The target is an acyl carrier protein from Micromonospora.

Target sequence: MPEHPTHPLLTVANFVEVFETCYRSVTRIDRSVAPTDRLQDLRIDSLHLMEILVALEEHYRIRLVDNEEVARVESVSELHHLVAQQLDERAEAA

Starting nanobody, numbered sequentially like the target: QVQLQESGGGLVQAGGSLRLSCAASGNTSLIFATGWYRQAPGKEREFVAAISRKGNTDYADSVKGRFTISRDNAKNTVYLQMNSLKPEDTAVYYCASDDLVYWGQGTQVTVSS

Computed backbone of the complex, before any changes:
């Protein structure tokens, strides 16, 4: 039996739908988000970003806010990659 | 809490077709995408297909062109249409939520040669 299952269900397209929902909930702005969008171009302040990260943590049951790699994330697609890594770590720890 | 229930598995000859269903119940607002995985005896579980709320689809290379994922939002049900089935498609098929927390119990698909 495999001990470290992969989880390709988290495609960038599916992640963007989750991100858009979190973004709308925090900012009250209903807009489309593309994977290549830079976080700085979404016109969110540091509090909005933190709230979005917390909402993502709650949905995926992972840790993001305390992860040092978060500071290096510039785009929505890069955030997707970090979330995928955290889901892999969650699965390995199970 | 979300519950996922697969149905539609069975025995079919190579070249045949089956349609699997994944019915979701409970707090389905928590699900942004539903996917299918499969696991054959002695092998690792592998991704098959996924569909998001907006209808974006993704497929494993091994099933592209043969399998089609779709959904009926009114019924909270996702379907996997499997055509041109091969013996290597034999597996237990599971549906899962996008957070990989909620899984169905699985449905057996057996493709005889």
């Amino acid at each position: 039996m495999p001990e470290h299952p992969t989880h390709p269900l988290l495609t960038v397209a599916n992640f963007v739908e989750v991100f858009e929902t979190c973004y709308r909930s925090v900012t009250r702005i209903d807009r489309s988000v593309a994977p290549t969008d830079r976080l700085q171009d979404l016109r969110i302040d540091s509090l909005h970003l933190m709230e979005i990260l917390v909402a993502l943590e709650e949905h995926y049951r992972i840790r993001l806010v305390d992860n040092e790699e978060v500071a290096r994330v510039e785009s929505v697609s890069e955030l997707h990659h970090l979330v995928a890594q955290q889901l892999d770590e969650r699965a390995e720890a199970a | 809490q979300v519950q996922l229930q697969e149905s539609g598995g069975g025995l079919v000859q190579a070249g045949g077709s089956l349609r699997l269903s994944c019915a979701a119940s409970g707090n389905t607002s928590l699900i942004f995408a539903t996917g299918w995985y499969r696991q054959a005896p002695g092998k690792e579980r592998e991704f098959v297909a996924a569909i998001s709320r907006k209808g974006n689809t993704d497929y494993a290379d091994s099933v592209k062109g043969r399998f089609t994922i779709s959904r009926d939002n009114a019924k909270n049900t996702v379907y996997l249409q499997m055509n041109s089935l091969k013996p290597e498609d034999t597996a237990v098929y599971y549906c899962a939520s996008d957070d990989l927390v909620y899984w169905g119990q699985g449905t057996q698909v057996t493709v005889s040669s």

All structures and effects on binding here are computed predictions, presumably reasonable guesses but never measured.

## Position 99

In the binder's CDR3, Asp99 lies against target Tyr60 and hydrogen-bonds through its backbone to target Arg90. What does D99N do?

The modelled interface improves, and this variant becomes the current lead. Asn99 keeps both contacts, packs against target His59 and hydrogen-bonds to its backbone. Unlike a carboxylate, an amide can donate a hydrogen bond, which probably explains the gain.

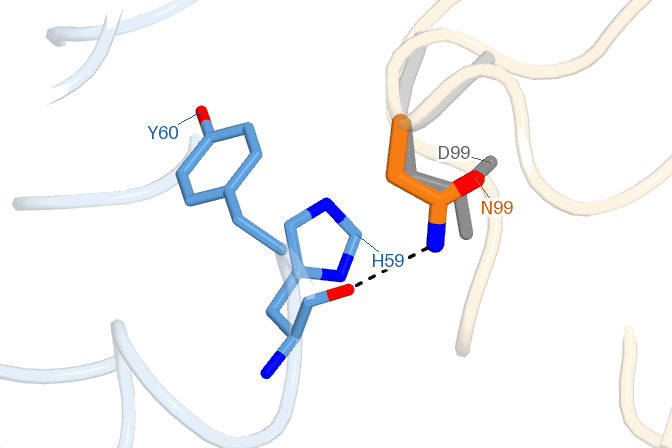
D99N beside target His59 and Tyr60, with the old side chain gray, the new one orange and target residues blue. Throughout, dashed lines are the polar contacts of just the one model drawn; the description keeps to bonds found in a majority of the models.

## Positions 35, 98 and 100

Binder Gly35 grazes target Leu9, Leu100 packs against that leucine, and Asp98 hydrogen-bonds to target His59. How do G35M, D98T and L100H fare together?

They are strongly disfavored by the calculation, which finds no reliable binding pose. Losing the carboxylate or the leucine's nonpolar contact could be responsible, as could crowding at 35.

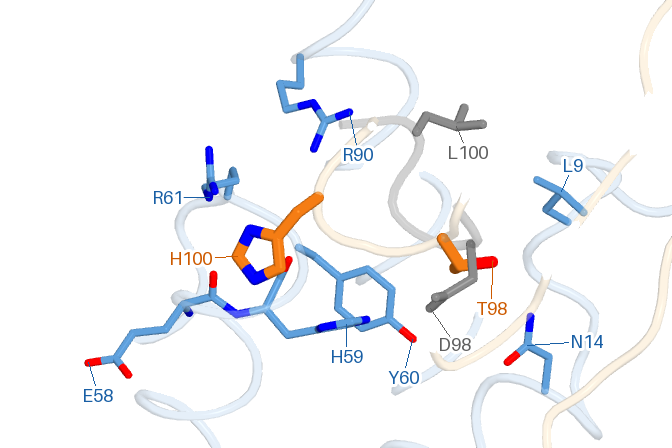
D98T and L100H overlaid on the lead's pose, near target Leu9 and His59.

## Positions 32 and 98

Phe32 in CDR1 rests on target Val18, Thr21 and His59, sharing that histidine with binder Asp98. What follows from F32W with D98H?

The variant underperforms badly in silico and cannot be placed with confidence. Tryptophan may be too bulky, or histidine a poor substitute for the acid.

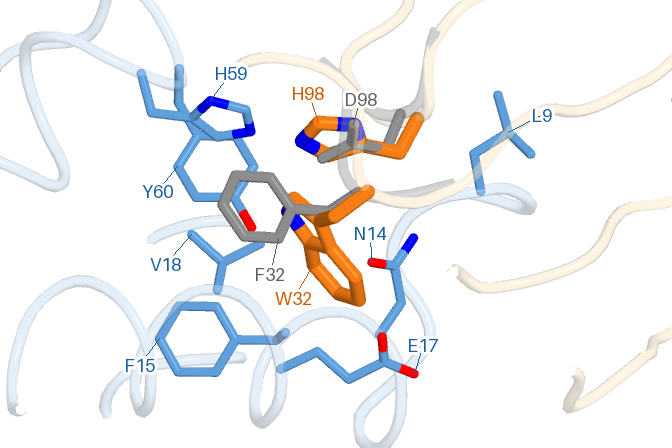
F32W and D98H overlaid on the lead's pose, near target Val18 and His59.

## Positions 35 and 101

Binder Gly35 only brushes target Leu9, while Val101 packs against target Arg61. What is the effect of G35Y and V101Q?

The pair is predicted to destabilize the complex severely, leaving the pose uncertain. A ring replacing glycine may crowd its neighbors, though the polar glutamine could also contribute.

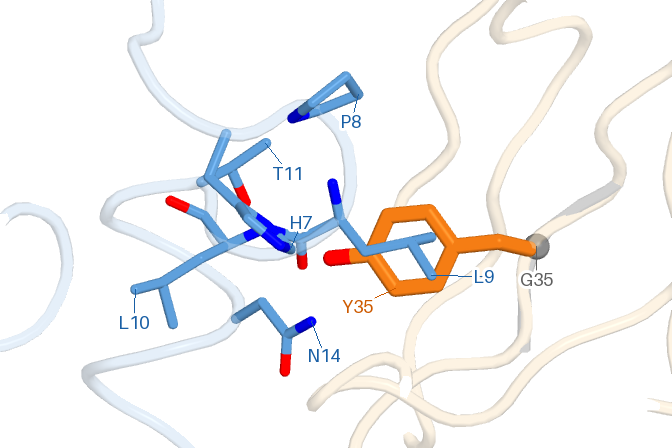
G35Y overlaid on the lead's pose, near target Leu9 and Asn14.

## Position 101

What happens when V101P alone alters the binder's contact with target Arg61?

A much weaker binder is expected, with no dependable pose. Proline is nonpolar like valine, but it restricts the backbone and lacks an amide hydrogen, so it may distort CDR3.

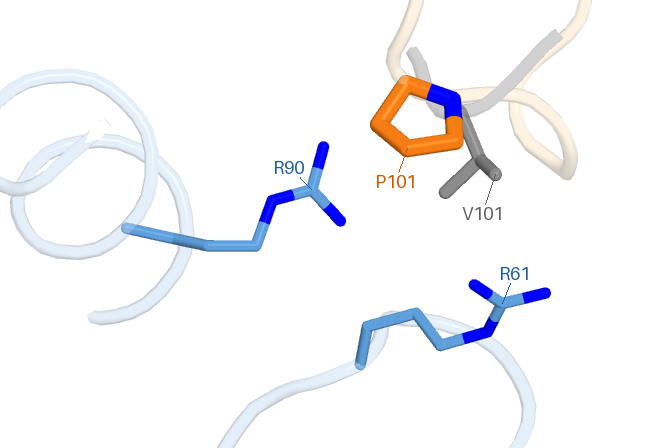
V101P overlaid on the lead's pose, near target Arg61 and Arg90.

## Positions 30, 52 and 99

Binder Leu30 skims target His59, Ser52 hydrogen-bonds to target Glu17, and Asn99 engages target His59, Tyr60 and Arg90. Where do L30V, S52R and N99L take the design?

The modelled interface deteriorates sharply, and no convincing arrangement emerges. Leucine cannot make the asparagine's side-chain hydrogen bond, but that is only one of three possible causes.

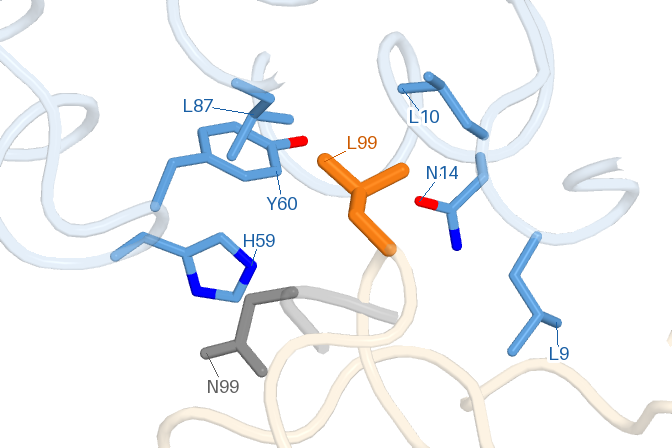
N99L near target His59 and Tyr60.

## Positions 52 and 97

Binder Ser52 bonds to target Glu17, and Ser97 lightly touches target Leu9. How does enlarging both with S52N and S97Y play out?

The calculation heavily disfavors the variant and yields no trustworthy pose. Tyrosine may not fit at 97, although neither replacement is tested alone.

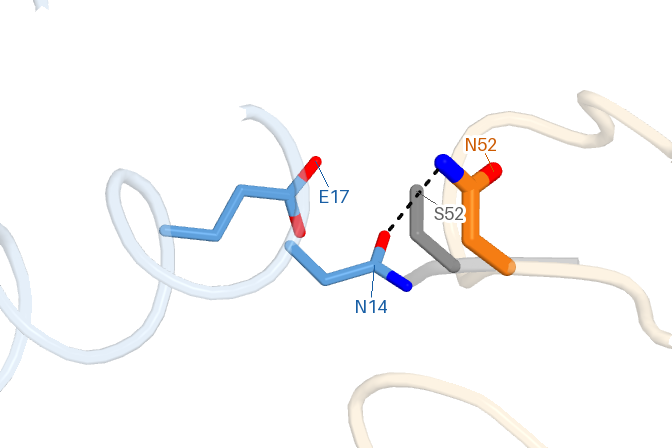
S52N near target Asn14 and Glu17.

## Position 102

Tyr102, at the end of CDR3, hydrogen-bonds to target Arg61. What does Y102D change?

The variant performs about the same in silico, so the current lead stays. Despite its complementary charge, Asp102 makes no lasting target contact. Binder Ser52 and Lys54 also lose their hydrogen bonds to target Glu17, and Lys54 its salt bridge to target Glu20. The contacts do not explain the unchanged result.

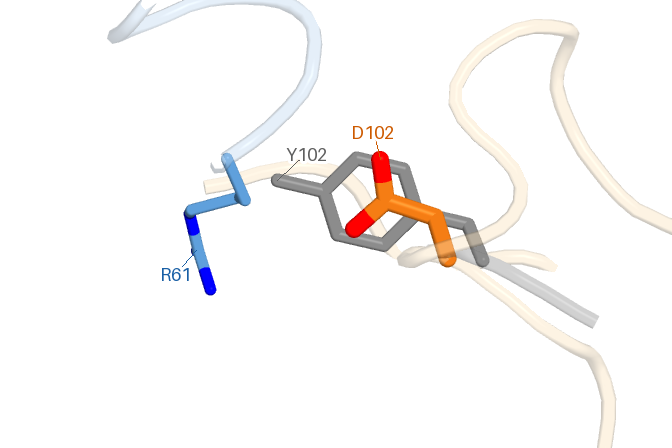
Y102D near target Arg61.

## Positions 98 and 100

Binder Asp98 bonds to target His59, and Leu100 covers target Leu9. What comes of D98H with L100H?

The complex is predicted to be far less stable, without a well-defined pose. Histidine supplies neither the acid's negative charge nor the leucine's purely nonpolar surface, and either loss might matter.

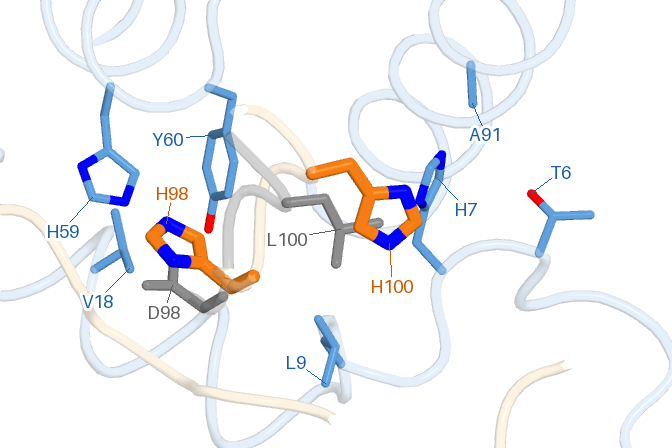
D98H and L100H near target Leu9 and His59.

## Positions 53, 54 and 98

In CDR2, Arg53 grazes target Glu17, while Lys54 packs against it, bonds to it through the backbone and forms a salt bridge with target Glu20. Binder Asp98 holds target His59. How do R53K, K54M and D98G fare?

This variant underperforms by a wide margin, its placement unresolved. Methionine cannot form the salt bridge and glycine has no side chain to offer the histidine, so there are at least two plausible causes.

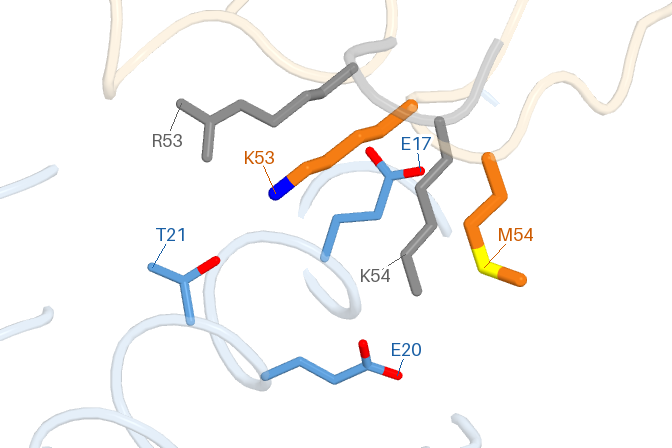
R53K and K54M near target Glu17, Glu20 and Thr21.

## Position 98

What does D98V do by itself, replacing the binder side chain that hydrogen-bonds to target His59?

It is expected to give a far weaker binder, and the model settles on no pose. This single replacement suggests that the polar contact matters, and that its loss may have contributed to the earlier results with threonine, histidine and glycine here.

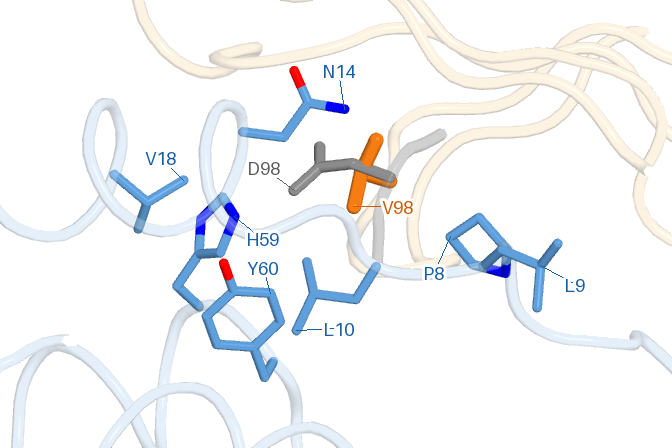
D98V near target Leu9, Asn14 and His59.

## Positions 54 and 100

Binder Lys54 contacts target Glu17 and Glu20, and Leu100 packs against target Leu9. What do K54R and L100Y bring?

The modelled interface improves greatly, making this the current lead. Arg54 forms salt bridges with both glutamates. Tyr100 packs against target His7, Leu9 and Leu87, hydrogen-bonds to the backbone of that Leu9, and uses its own backbone to bond to target Arg90. Binder Ser52 loses its bond to target Glu17.

Arginine's broad charged group seems suited to two acids a helical turn apart, while tyrosine offers a large ring with a polar tip. Their shares of the gain cannot be separated.

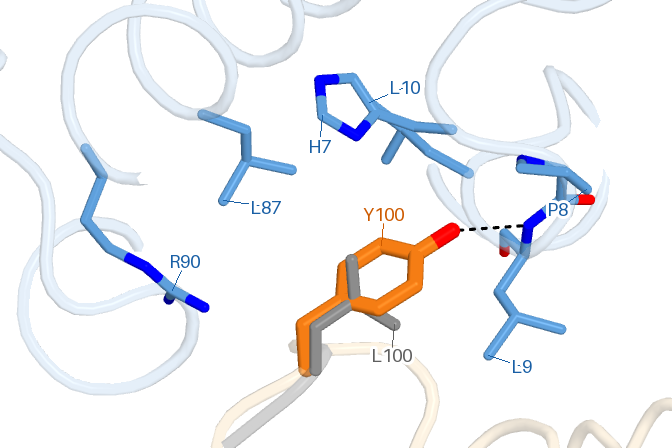
L100Y near target His7, Leu9, Leu87 and Arg90.

## Position 32

Binder Phe32 now lies across target Glu17, Val18, Thr21 and His59. What is the result of F32L?

It is strongly disfavored by the calculation. Leu32 keeps three of those partners but loses target Glu17. Binder Ser52 regains its bond to that glutamate, but Tyr100 loses its bond to target Arg90, and Arg54 sits near the like charge of target Arg24. The flat ring probably fills this helical surface better and helps position the other loops.

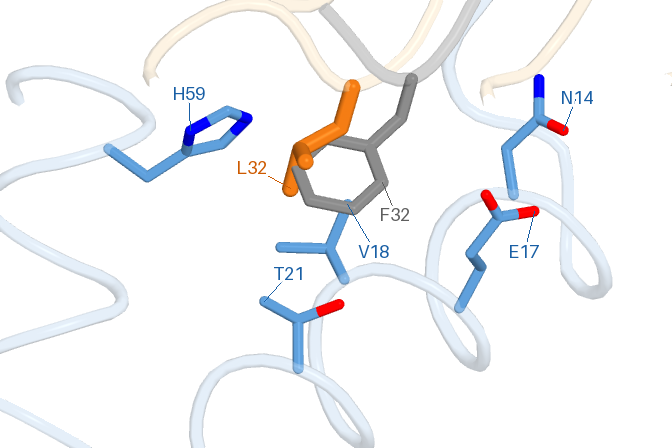
F32L near target Glu17, Val18, Thr21 and His59.

## Positions 32, 53 and 100

Binder Phe32 covers the patch around target Val18, Arg53 now forms a salt bridge with target Glu17, and Tyr100 spans target His7, Leu9 and Leu87. How do F32K, R53Q and Y100N compare?

They are predicted to destabilize the complex drastically, and no credible pose remains. Removing two packing rings and a salt bridge at once probably costs too much.

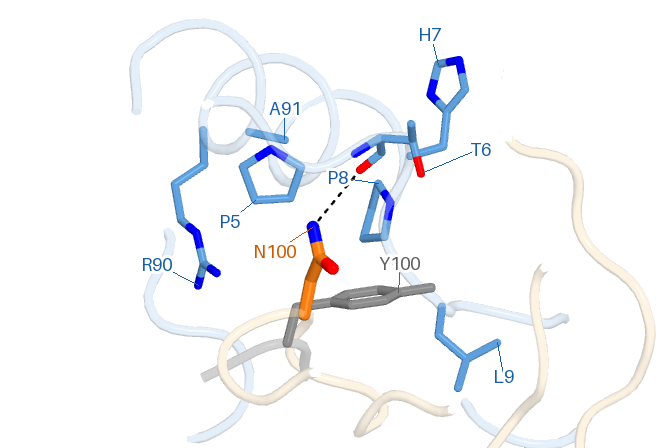
Y100N near target His7, Leu9 and Arg90.

## Positions 52, 58 and 98

Binder Ser52 and Asp58 have no steady target partners, while Asp98 bonds to target His59. What happens with S52E, D58N and D98E?

The variant outperforms the current lead in silico and replaces it. Glu98 keeps the histidine bond and adds packing against target Leu9 and Asn14. Glu52 packs against and hydrogen-bonds to target Thr11, although it lies near the like charge of target Glu17. Asn58 makes no steady contact, and binder Phe47 gains one with target Leu9. The longer acids may reach surface that the shorter residues missed, but no replacement is isolated.

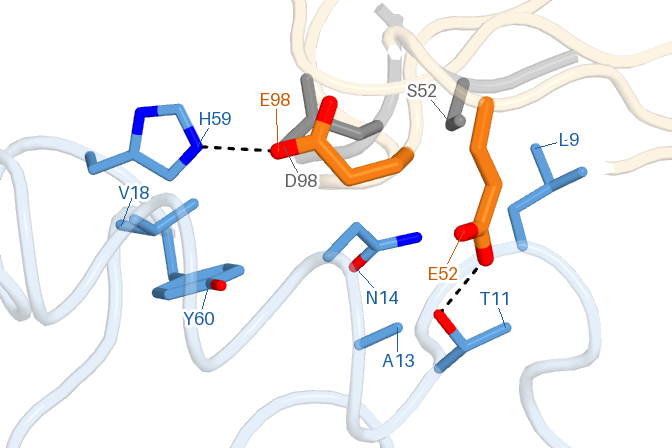
S52E and D98E near target Leu9, Thr11, Asn14 and His59.

## Positions 32, 53 and 98

Binder Phe32 sits on target Glu17, Val18, Thr21 and His59, Arg53 just brushes that glutamate, and Glu98 contacts target Leu9, Asn14 and His59. What do F32N, R53L and E98H do?

The modelled interface deteriorates steeply, with no reliable pose. Losing both the ring at 32 and the acid at 98 is a likely reason, in line with the single replacements there.

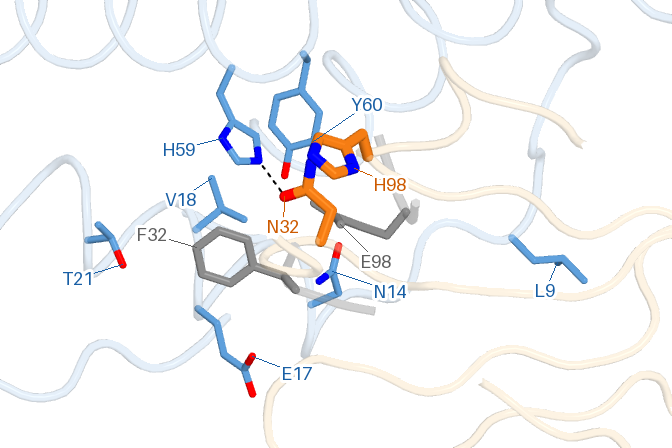
F32N and E98H near target Asn14, Val18 and His59.

## What the target wants

The best design carries S52E, K54R, D58N, D98E, D99N and L100Y. It has a confidently modelled interface and is expected to be a much stronger binder than the starting nanobody.

Final sequence: QVQLQESGGGLVQAGGSLRLSCAASGNTSLIFATGWYRQAPGKEREFVAAIERRGNTNYADSVKGRFTISRDNAKNTVYLQMNSLKPEDTAVYYCASENYVYWGQGTQVTVSS

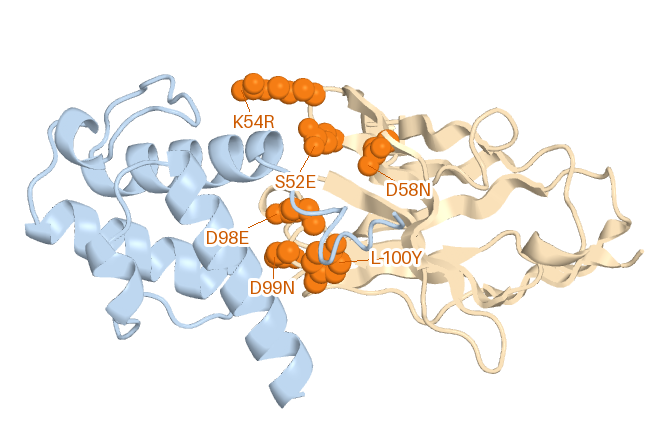
The final complex, with the target pale blue, the binder pale orange and side chains that differ from the start as orange spheres.

The predictions favor a binder that surrounds target His59 with phenylalanine at 32, an acid at 98 and asparagine at 99. The target's loop around Leu9 suits aromatic packing from binder Tyr37, Phe47 and Tyr100. Target Glu17 and Glu20 pair with a positive side chain at 54, and target Arg61 with valine at 101. Support for Arg54, Tyr100, Glu52 and Glu98 comes only from combined replacements, while Tyr102 appears dispensable.

The calculations argue most directly against leucine at 32, valine at 98 and proline at 101. Every variant that gives up Phe32 or the acid at 98 fares much worse in silico. Bulky residues at 35 or 97, and histidine or asparagine at 100, also look risky, though they appear only alongside other changes.